The target is ion-translocating oxidoreductase complex subunit G.

Target sequence: MPSNIYHTFEKKSYKIKNKLLGDHKIHNLWVLFKNKKPVAAIVETTAPDGYSGAINMLVAAYFNGEIINARVLSHKETPGIGDKIDLSISNWITRFTGMYVASIEDKDFKLRKYGGKIEQFTGATITPQSVTNSIKRTVVFIKKIPFIFDFLNKGIYEYQKFFK

Starting binder, a 65-residue minibinder: MTEREKKLEKFLEFLKKKVGKKEDVFEGLEMWDEDGNPLLKYKMEAIENGSLDAVEKFLKVLEKM

Modelled complex:
């Protein structure tokens, strides 16, 4: 995770559960603030359907759906086959930086073999598609965060009026 | 009923009116702050069950945000 860039923002930590993050486990969420406004988030997320099992990831995006970056944290992929999702092996995952996810129905956000715009690496399709789907679901979740905070904050002004 | 309880009921009615529609963002969502306080649980319980105890707990969560 490129933490040096994220140290220029104020951040707040949360724990979350949501099916868009690939399982029913608790995941870490960091919300980044600039001038006291939330602008982006970093989310621990899971691609549960890698060829060799679950792939644990970090995804960072702005709330408009633009991906800041994505990174694999851990995997059990076979060396020389599916392990090219790992930045230490290949830069394939860096291609997501600057891409947008419009919605869960975004047809461009899948591998070229399936009619999308995302280039795969040679020798594997299951794992890069699993990672691609995980990134898509996670950005869809990130785009909902402003609505979550609006819901959480709704009524604070009215609370002060009712409870002077 | 106490004056505070009357105010809590008015606030609950406001919450139900302003946020009473189900949103996709809340489907299956659980969220906690770094201290382990449930951020959504009490507000959702207040809206769904009408509990003044849940409203009070939500207000304490709101004050920490």
């Amino acid at each position: 995770m490129p933490s040096n860039i994220y140290h220029t923002f104020e951040k707040k930590s949360y724990k979350i559960k949501n099916k868009l993050l690939g399982d029913h486990k608790i995941h870490n969420l960091w919300v980044l603030f600039k001038n006291k406004k939330p602008v982006a988030a970093i989310v621990e997320t899971t691609a549960p359907d890698g060829y060799s099992g679950a792939i644990n990831m970090l995804v960072a995006a702005y709330f408009n759906g633009e991906i800041i970056n994505a990174r694999v944290l851990s995997h059990k992929e076979t060396p020389g086959i599916g392990d090219k999702i790992d930045l230490s092996i290949s830069n394939w995952i860096t291609r997501f930086t600057g891409m947008y996810v419009a919605s869960i129905e975004d047809k461009d956000f899948k591998l070229r073999k399936y009619g999308g715009k995302i280039e795969q690496f040679t020798g594997a399709t299951i794992t890069p598609q699993s990672v691609t789907n995980s990134i898509k679901r996670t950005v869809v979740f990130i785009k909902k965060i402003p609505f979550i905070f609006d819901f959480l904050n709704k009524g604070i002004y009215e609370y002060q009026k009712f409870f002077k | 009923m106490t004056e505070r309880e009357k105010k809590l009921e008015k606030f609950l009615e406001f919450l139900k009116k302003k946020v009473g529609k189900k949103e996709d963002v809340f489907e299956g969502l659980e969220m906690w702050d770094e201290d382990g306080n449930p951020l959504l649980k009490y507000k959702m319980e207040a809206i769904e069950n009408g509990s003044l105890d849940a409203v009070e707990k939500f207000l304490k969560v709101l004050e920490k945000m």

All structures here are computed, and every effect on binding comes from a calculated interface score rather than a measurement.

Trial 1 puts isoleucine in place of Met31, on the binder's strand, and predicted binding is essentially unchanged. Both side chains rest against the target's Tyr14, Ile16 and Phe149, so one aliphatic group seems to stand in for the other here. The starting binder remains the best design so far.

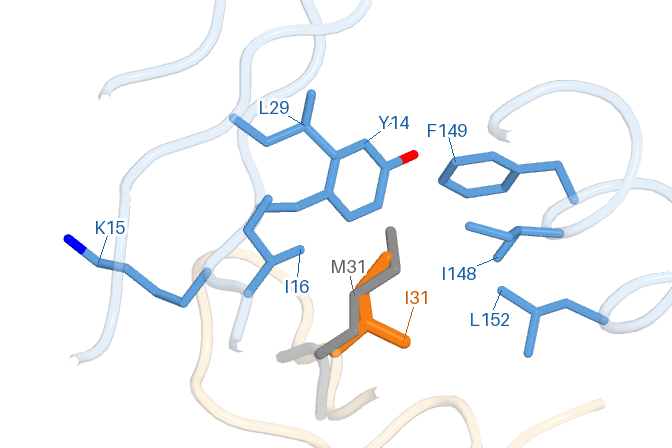
Isoleucine (new, orange) in place of Met31 (old, gray), with target residues in blue, including Tyr14, Ile16 and Phe149. Only one of the repeated predictions is pictured each time, with dashes for its possible hydrogen bonds; the discussion ignores those that don't recur across predictions.

Trial 2, isoleucine in place of Leu8 in the binder's first helix, is level by the score and is not kept. Either isomer touches target Phe163, and moving the branch point appears to matter little.

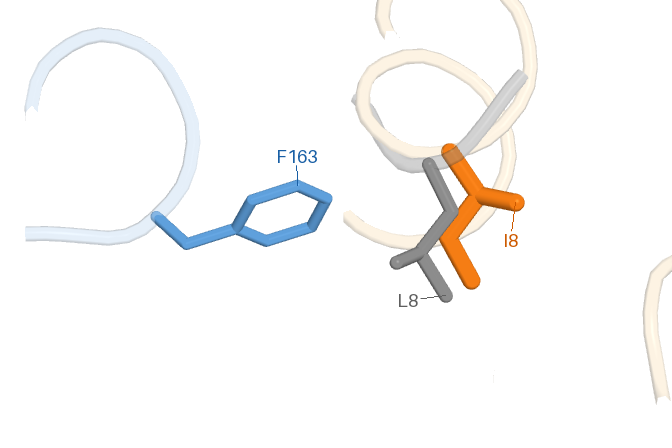
Isoleucine in place of Leu8, beside target Phe163.

Trial 3 combines tyrosine in place of Lys7, glutamate in place of Leu8 and tryptophan in place of Asp24. The set is computed to be unfavorable and is dropped. Tyr7 adds hydrogen bonds to the backbone of target Phe162 and Phe163, and Trp24, in a binder loop, newly reaches target Lys144 and Phe147. Glu8, however, loses the leucine's contact with Phe163. That may outweigh the additions, but the edits cannot be separated.

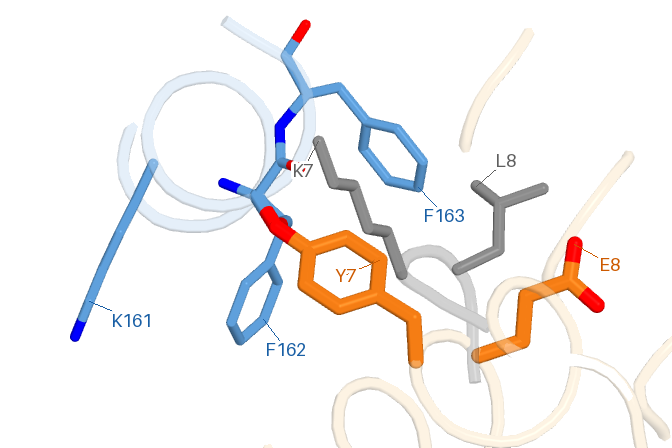
Tyrosine in place of Lys7 and glutamate in place of Leu8, near target Lys161, Phe162 and Phe163.

In trial 4, tryptophan in place of Leu59, in the binder's third helix, makes no clear predicted difference. The indole retains the leucine's contacts with target Tyr159 and Phe163 and hydrogen-bonds to Tyr159, while binder Leu8 loses touch with Phe163. These changes may cancel, and Leu59 stays.

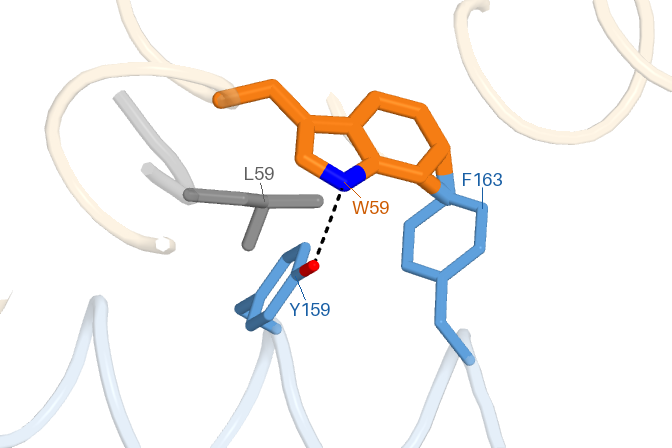
Tryptophan in place of Leu59, with target Tyr159 and Phe163.

Trial 5 puts lysine in place of Leu8, for a predicted gain. Lysine has a long hydrocarbon stem and lies against target Phe163 as leucine does, so the local contact does not explain the result. Elsewhere, binder Val25 picks up target Phe147 and binder Met31 picks up target Leu152, while some other contacts lapse. This becomes the best design so far.

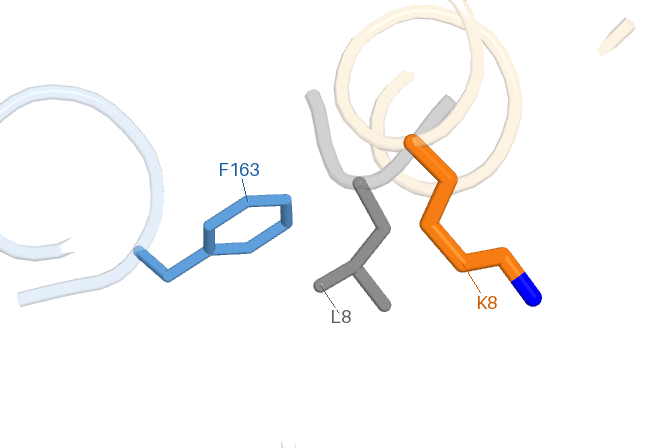
Lysine in place of Leu8, beside target Phe163.

Trial 6 repeats isoleucine in place of Met31, now alongside Lys8, and is inferior by the score. Isoleucine holds on to target Tyr14, Ile16 and Phe149 but misses Leu152, a contact that methionine has here and lacks in the starting binder. Binder Lys7 and Lys8 also come away from target Phe163. Either change could account for the difference from trial 1, and the edit is dropped.

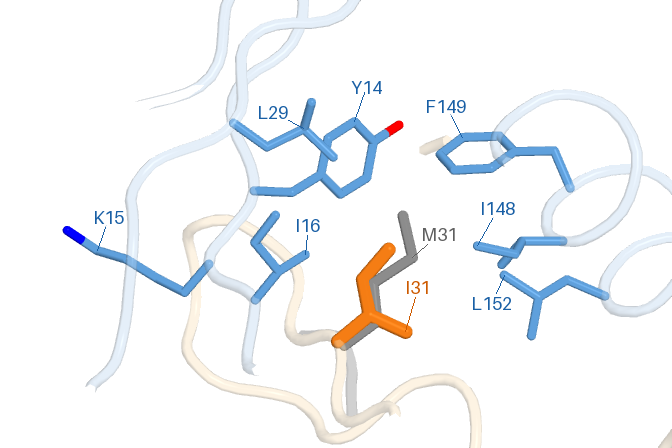
Isoleucine in place of Met31, among target Tyr14, Ile16, Phe149 and Leu152.

Trial 7 brings glutamine in place of Phe14, aspartate in place of Leu29 and phenylalanine in place of Met31, all on the binder. The predicted loss is large, and the set is discarded. Gln14 only grazes target Glu158, where the ring covers both Gly155 and Glu158. Asp29 trades hydrophobic contact with target Phe141 and Ile148 for a hydrogen bond to Asn18 and a salt bridge with Lys144. Phe31 extends the methionine's contacts to the target's Leu29 and Ile148. Lost nonpolar packing at binder positions 14 and 29 is a plausible cause, though neither edit is isolated.

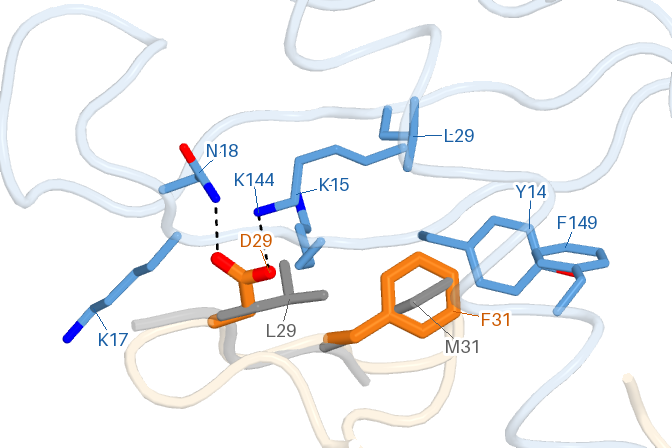
Phenylalanine in place of Met31 and aspartate in place of binder Leu29, with target Tyr14, Asn18, Lys144 and Phe149.

Trial 8, glutamate in place of Lys18 in the first helix, is expected to hurt binding. The lysine hardly meets target Lys154, whereas glutamate forms a salt bridge with it. Yet binder Val19 loses target Phe151 and Lys154, and binder Phe11 loses target Tyr159. In this setting the charge pair may not repay the lost packing, and the edit is not kept.

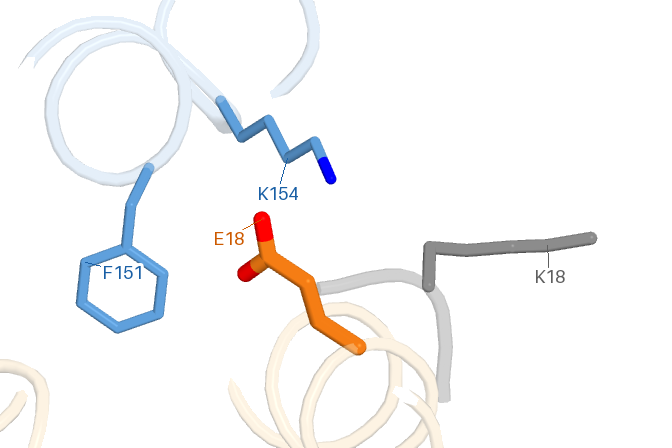
Glutamate in place of Lys18, near target Phe151 and Lys154, with the old binder laid onto the new pose.

With glutamine in place of the binder's Leu29, trial 9 is computed to be neutral. This loop residue gives up target Phe141 but still touches Ile148, and it hydrogen-bonds to target Asn18 and the backbone of Lys17. A polar residue thus seems tolerable here if it preserves some packing, which the shorter aspartate of trial 7 does not. Leucine stays.

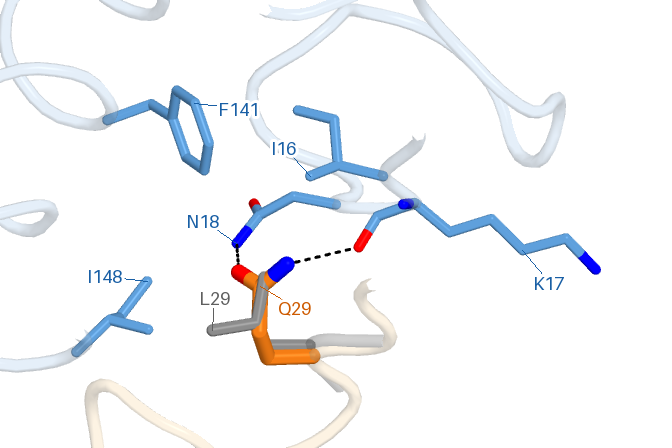
Glutamine in place of binder Leu29, with target Lys17, Asn18, Phe141 and Ile148.

Trial 10 puts histidine in place of Phe14, and the result is a predicted loss. Histidine hydrogen-bonds to target Glu158 and reaches Phe162, but leaves Gly155. Binder Lys7, Lys8 and Phe11, along the same helix, shed contacts too. Glycine leaves a shallow hollow on a helix surface, which a larger, nonpolar ring probably covers better. Phe14 is retained.

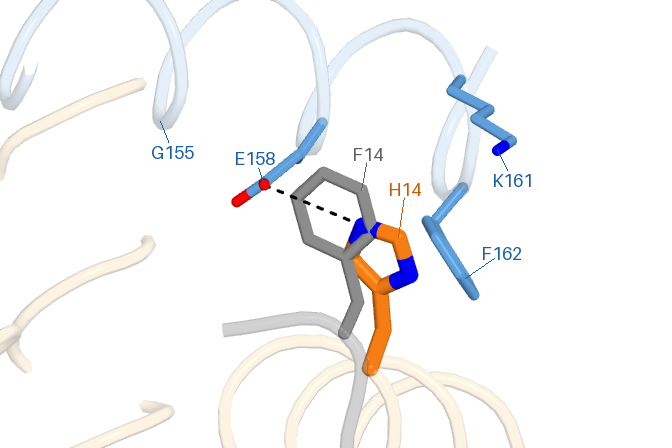
Histidine in place of Phe14, facing target Gly155, Glu158 and Phe162.

Trial 11 makes three edits in the first helix: valine in place of Lys8, leucine in place of Val19 and isoleucine in place of Gly20. Together they are inferior by the score and are set aside. Val8 still meets target Phe163, Leu19 still meets target Phe151 and Lys154, and Ile20 makes no lasting contact where glycine brushes Phe151. These small differences do not explain the outcome.

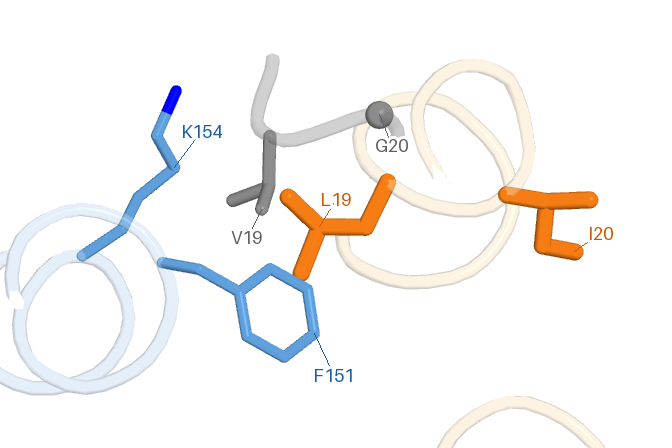
Leucine in place of Val19 and isoleucine in place of Gly20, near target Phe151 and Lys154.

Trial 12 combines glutamate in place of Lys18, arginine in place of Lys22 and isoleucine in place of Met31. The set is computed to be favorable, and all three enter the best design so far. Glu18 again pairs with target Lys154 and now also lies against Phe151, as does binder Leu15. Arg22, in the loop, settles onto target Phe147, which lysine only skims. Ile31 touches just Tyr14 and Ile16 of the target. Glu18 and Ile31 are each predicted losses alone on this same background, so either Arg22 or an interplay among the edits probably makes the difference.

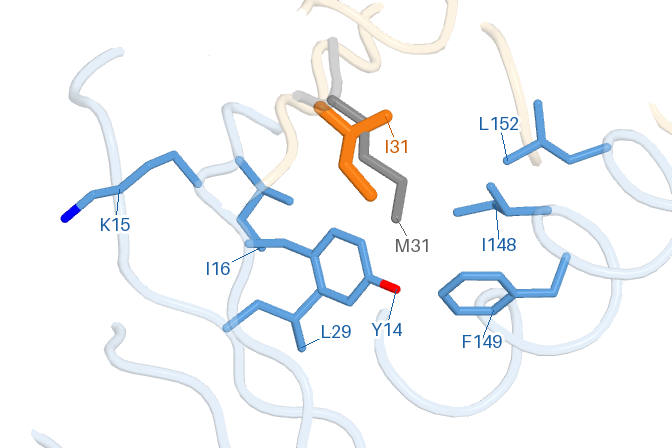
Isoleucine in place of Met31, with target Tyr14, Ile16, Ile148 and Phe149.

In trial 13, phenylalanine in place of Ile31 is expected to help binding, and it is carried forward. The ring keeps Tyr14 and Ile16 on the target's strand and adds Ile148, Phe149 and Leu152 on its helix. Contacts elsewhere are unchanged, so better filling of this hydrophobic pocket is the likely reason. This also suggests that the large predicted loss in trial 7 comes from the edits accompanying Phe31.

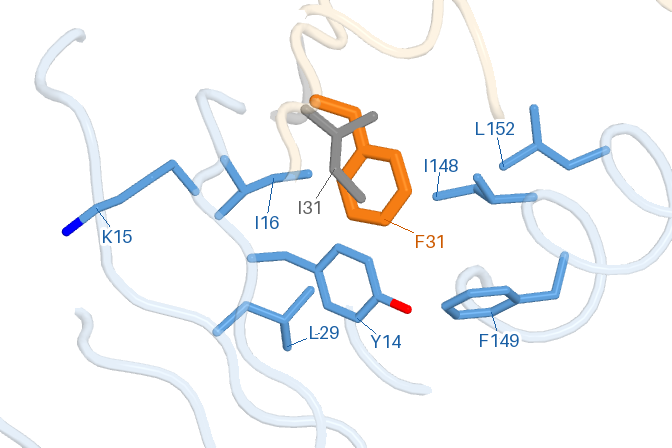
Phenylalanine in place of Ile31, among target Tyr14, Ile16, Ile148, Phe149 and Leu152.

Trial 14, arginine in place of Glu13 in the first helix, is computed to be unfavorable and is not kept. Neither side chain has a stable contact with the target. Binder Arg4 and Lys8 both lose target Phe163, so the charge reversal may act indirectly, perhaps by shifting this lysine-rich helix.

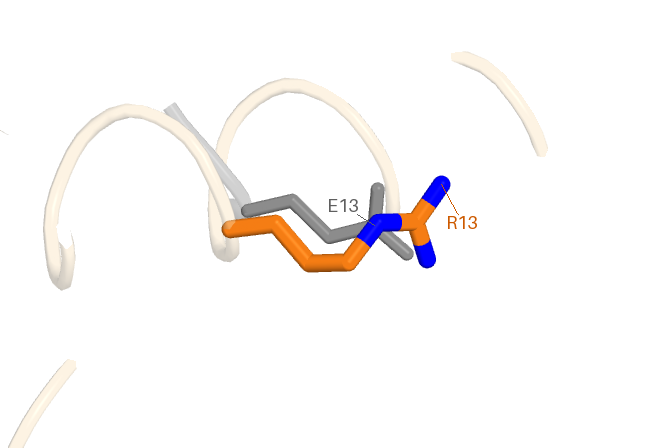
Arginine in place of Glu13, with no target residue close enough to be drawn.

Trial 15 puts alanine in place of Lys43, in the binder's second helix. It is superior by the score and becomes the best design so far. Both residues touch target Phe151, and with alanine present, binder Met44 reaches that ring too. Removing a long, charged side chain may let the helix sit more snugly against the aromatic surface.

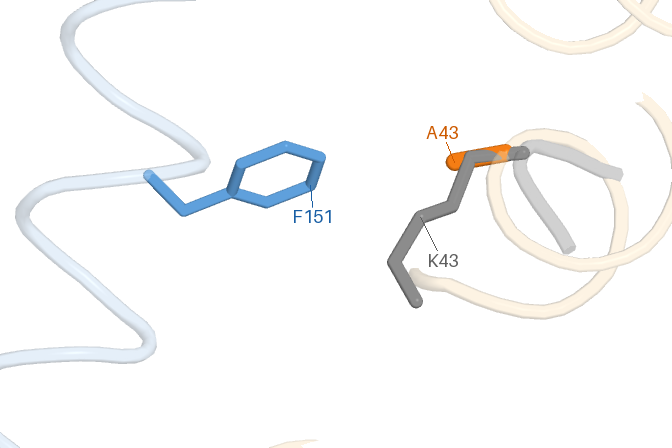
Alanine in place of Lys43, beside target Phe151.

Trial 16 brings arginine in place of Val25, aspartate in place of Glu30 and methionine in place of Trp32. The outcome is a predicted loss, and the set is dropped. Asp30 and Met32 preserve the strand's contacts, including backbone hydrogen bonds with target Lys17 and Lys15. Arg25 loses the valine's contact with target Ile148 and places a positive charge by target Lys144, whose salt bridge with binder Asp24 disappears. Position 25 is therefore the likeliest cause, though it is not tested alone.

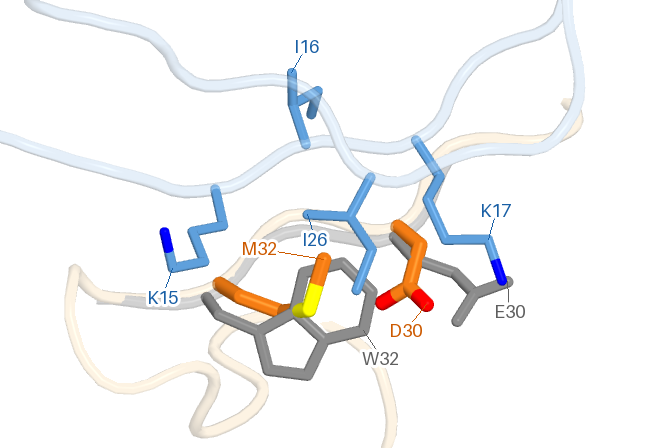
Methionine in place of Trp32 and aspartate in place of Glu30, with target Lys15, Ile16, Lys17 and Ile26.

The best design overall is that of trial 15, which is far superior to the start by the score and has a confidently predicted interface. It carries lysine in place of Leu8, glutamate in place of Lys18, arginine in place of Lys22, phenylalanine in place of Met31 and alanine in place of Lys43.

Final sequence: MTEREKKKEKFLEFLKKEVGKREDVFEGLEFWDEDGNPLLKYAMEAIENGSLDAVEKFLKVLEKM

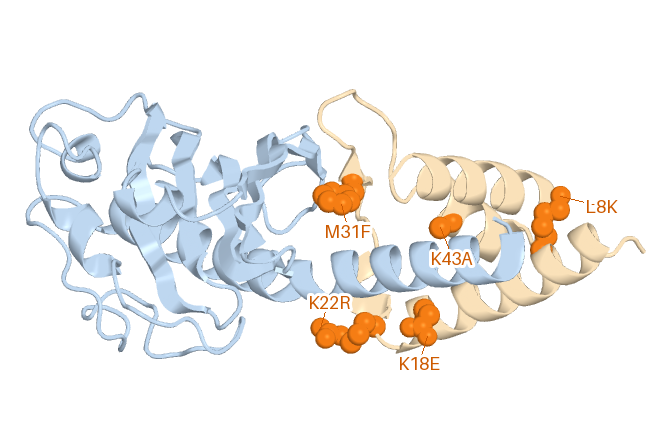
The whole final complex, with the target in pale blue, the binder in pale orange and the side chains that differ from the start as orange spheres.

Against this target, the predictions favor a binder that pairs with the strand and covers the nonpolar face of the helix beside it. Binder residues 30 and 32 supply backbone hydrogen bonds to target Lys17 and Lys15, and between them phenylalanine is the preferred side chain for the pocket at position 31. Target Phe151 is surrounded by mostly nonpolar binder residues, including Leu15, Val19, Phe26, Leu40 and Met44, with alanine favored over lysine at 43. Further along, the predictions favor binder Phe14 over target Gly155, and binder Lys8 against target Phe163. Glutamate at binder position 18 and arginine at 22 are supported only as part of a combination.

The predictions argue against polar replacements for binder Phe14 and against arginine at 13. Less certainly, since the evidence comes from combined edits, they also disfavor charged residues at 25 or 29 that give up target Ile148. An added hydrogen bond or salt bridge is not by itself expected to help when nonpolar packing is lost along with it.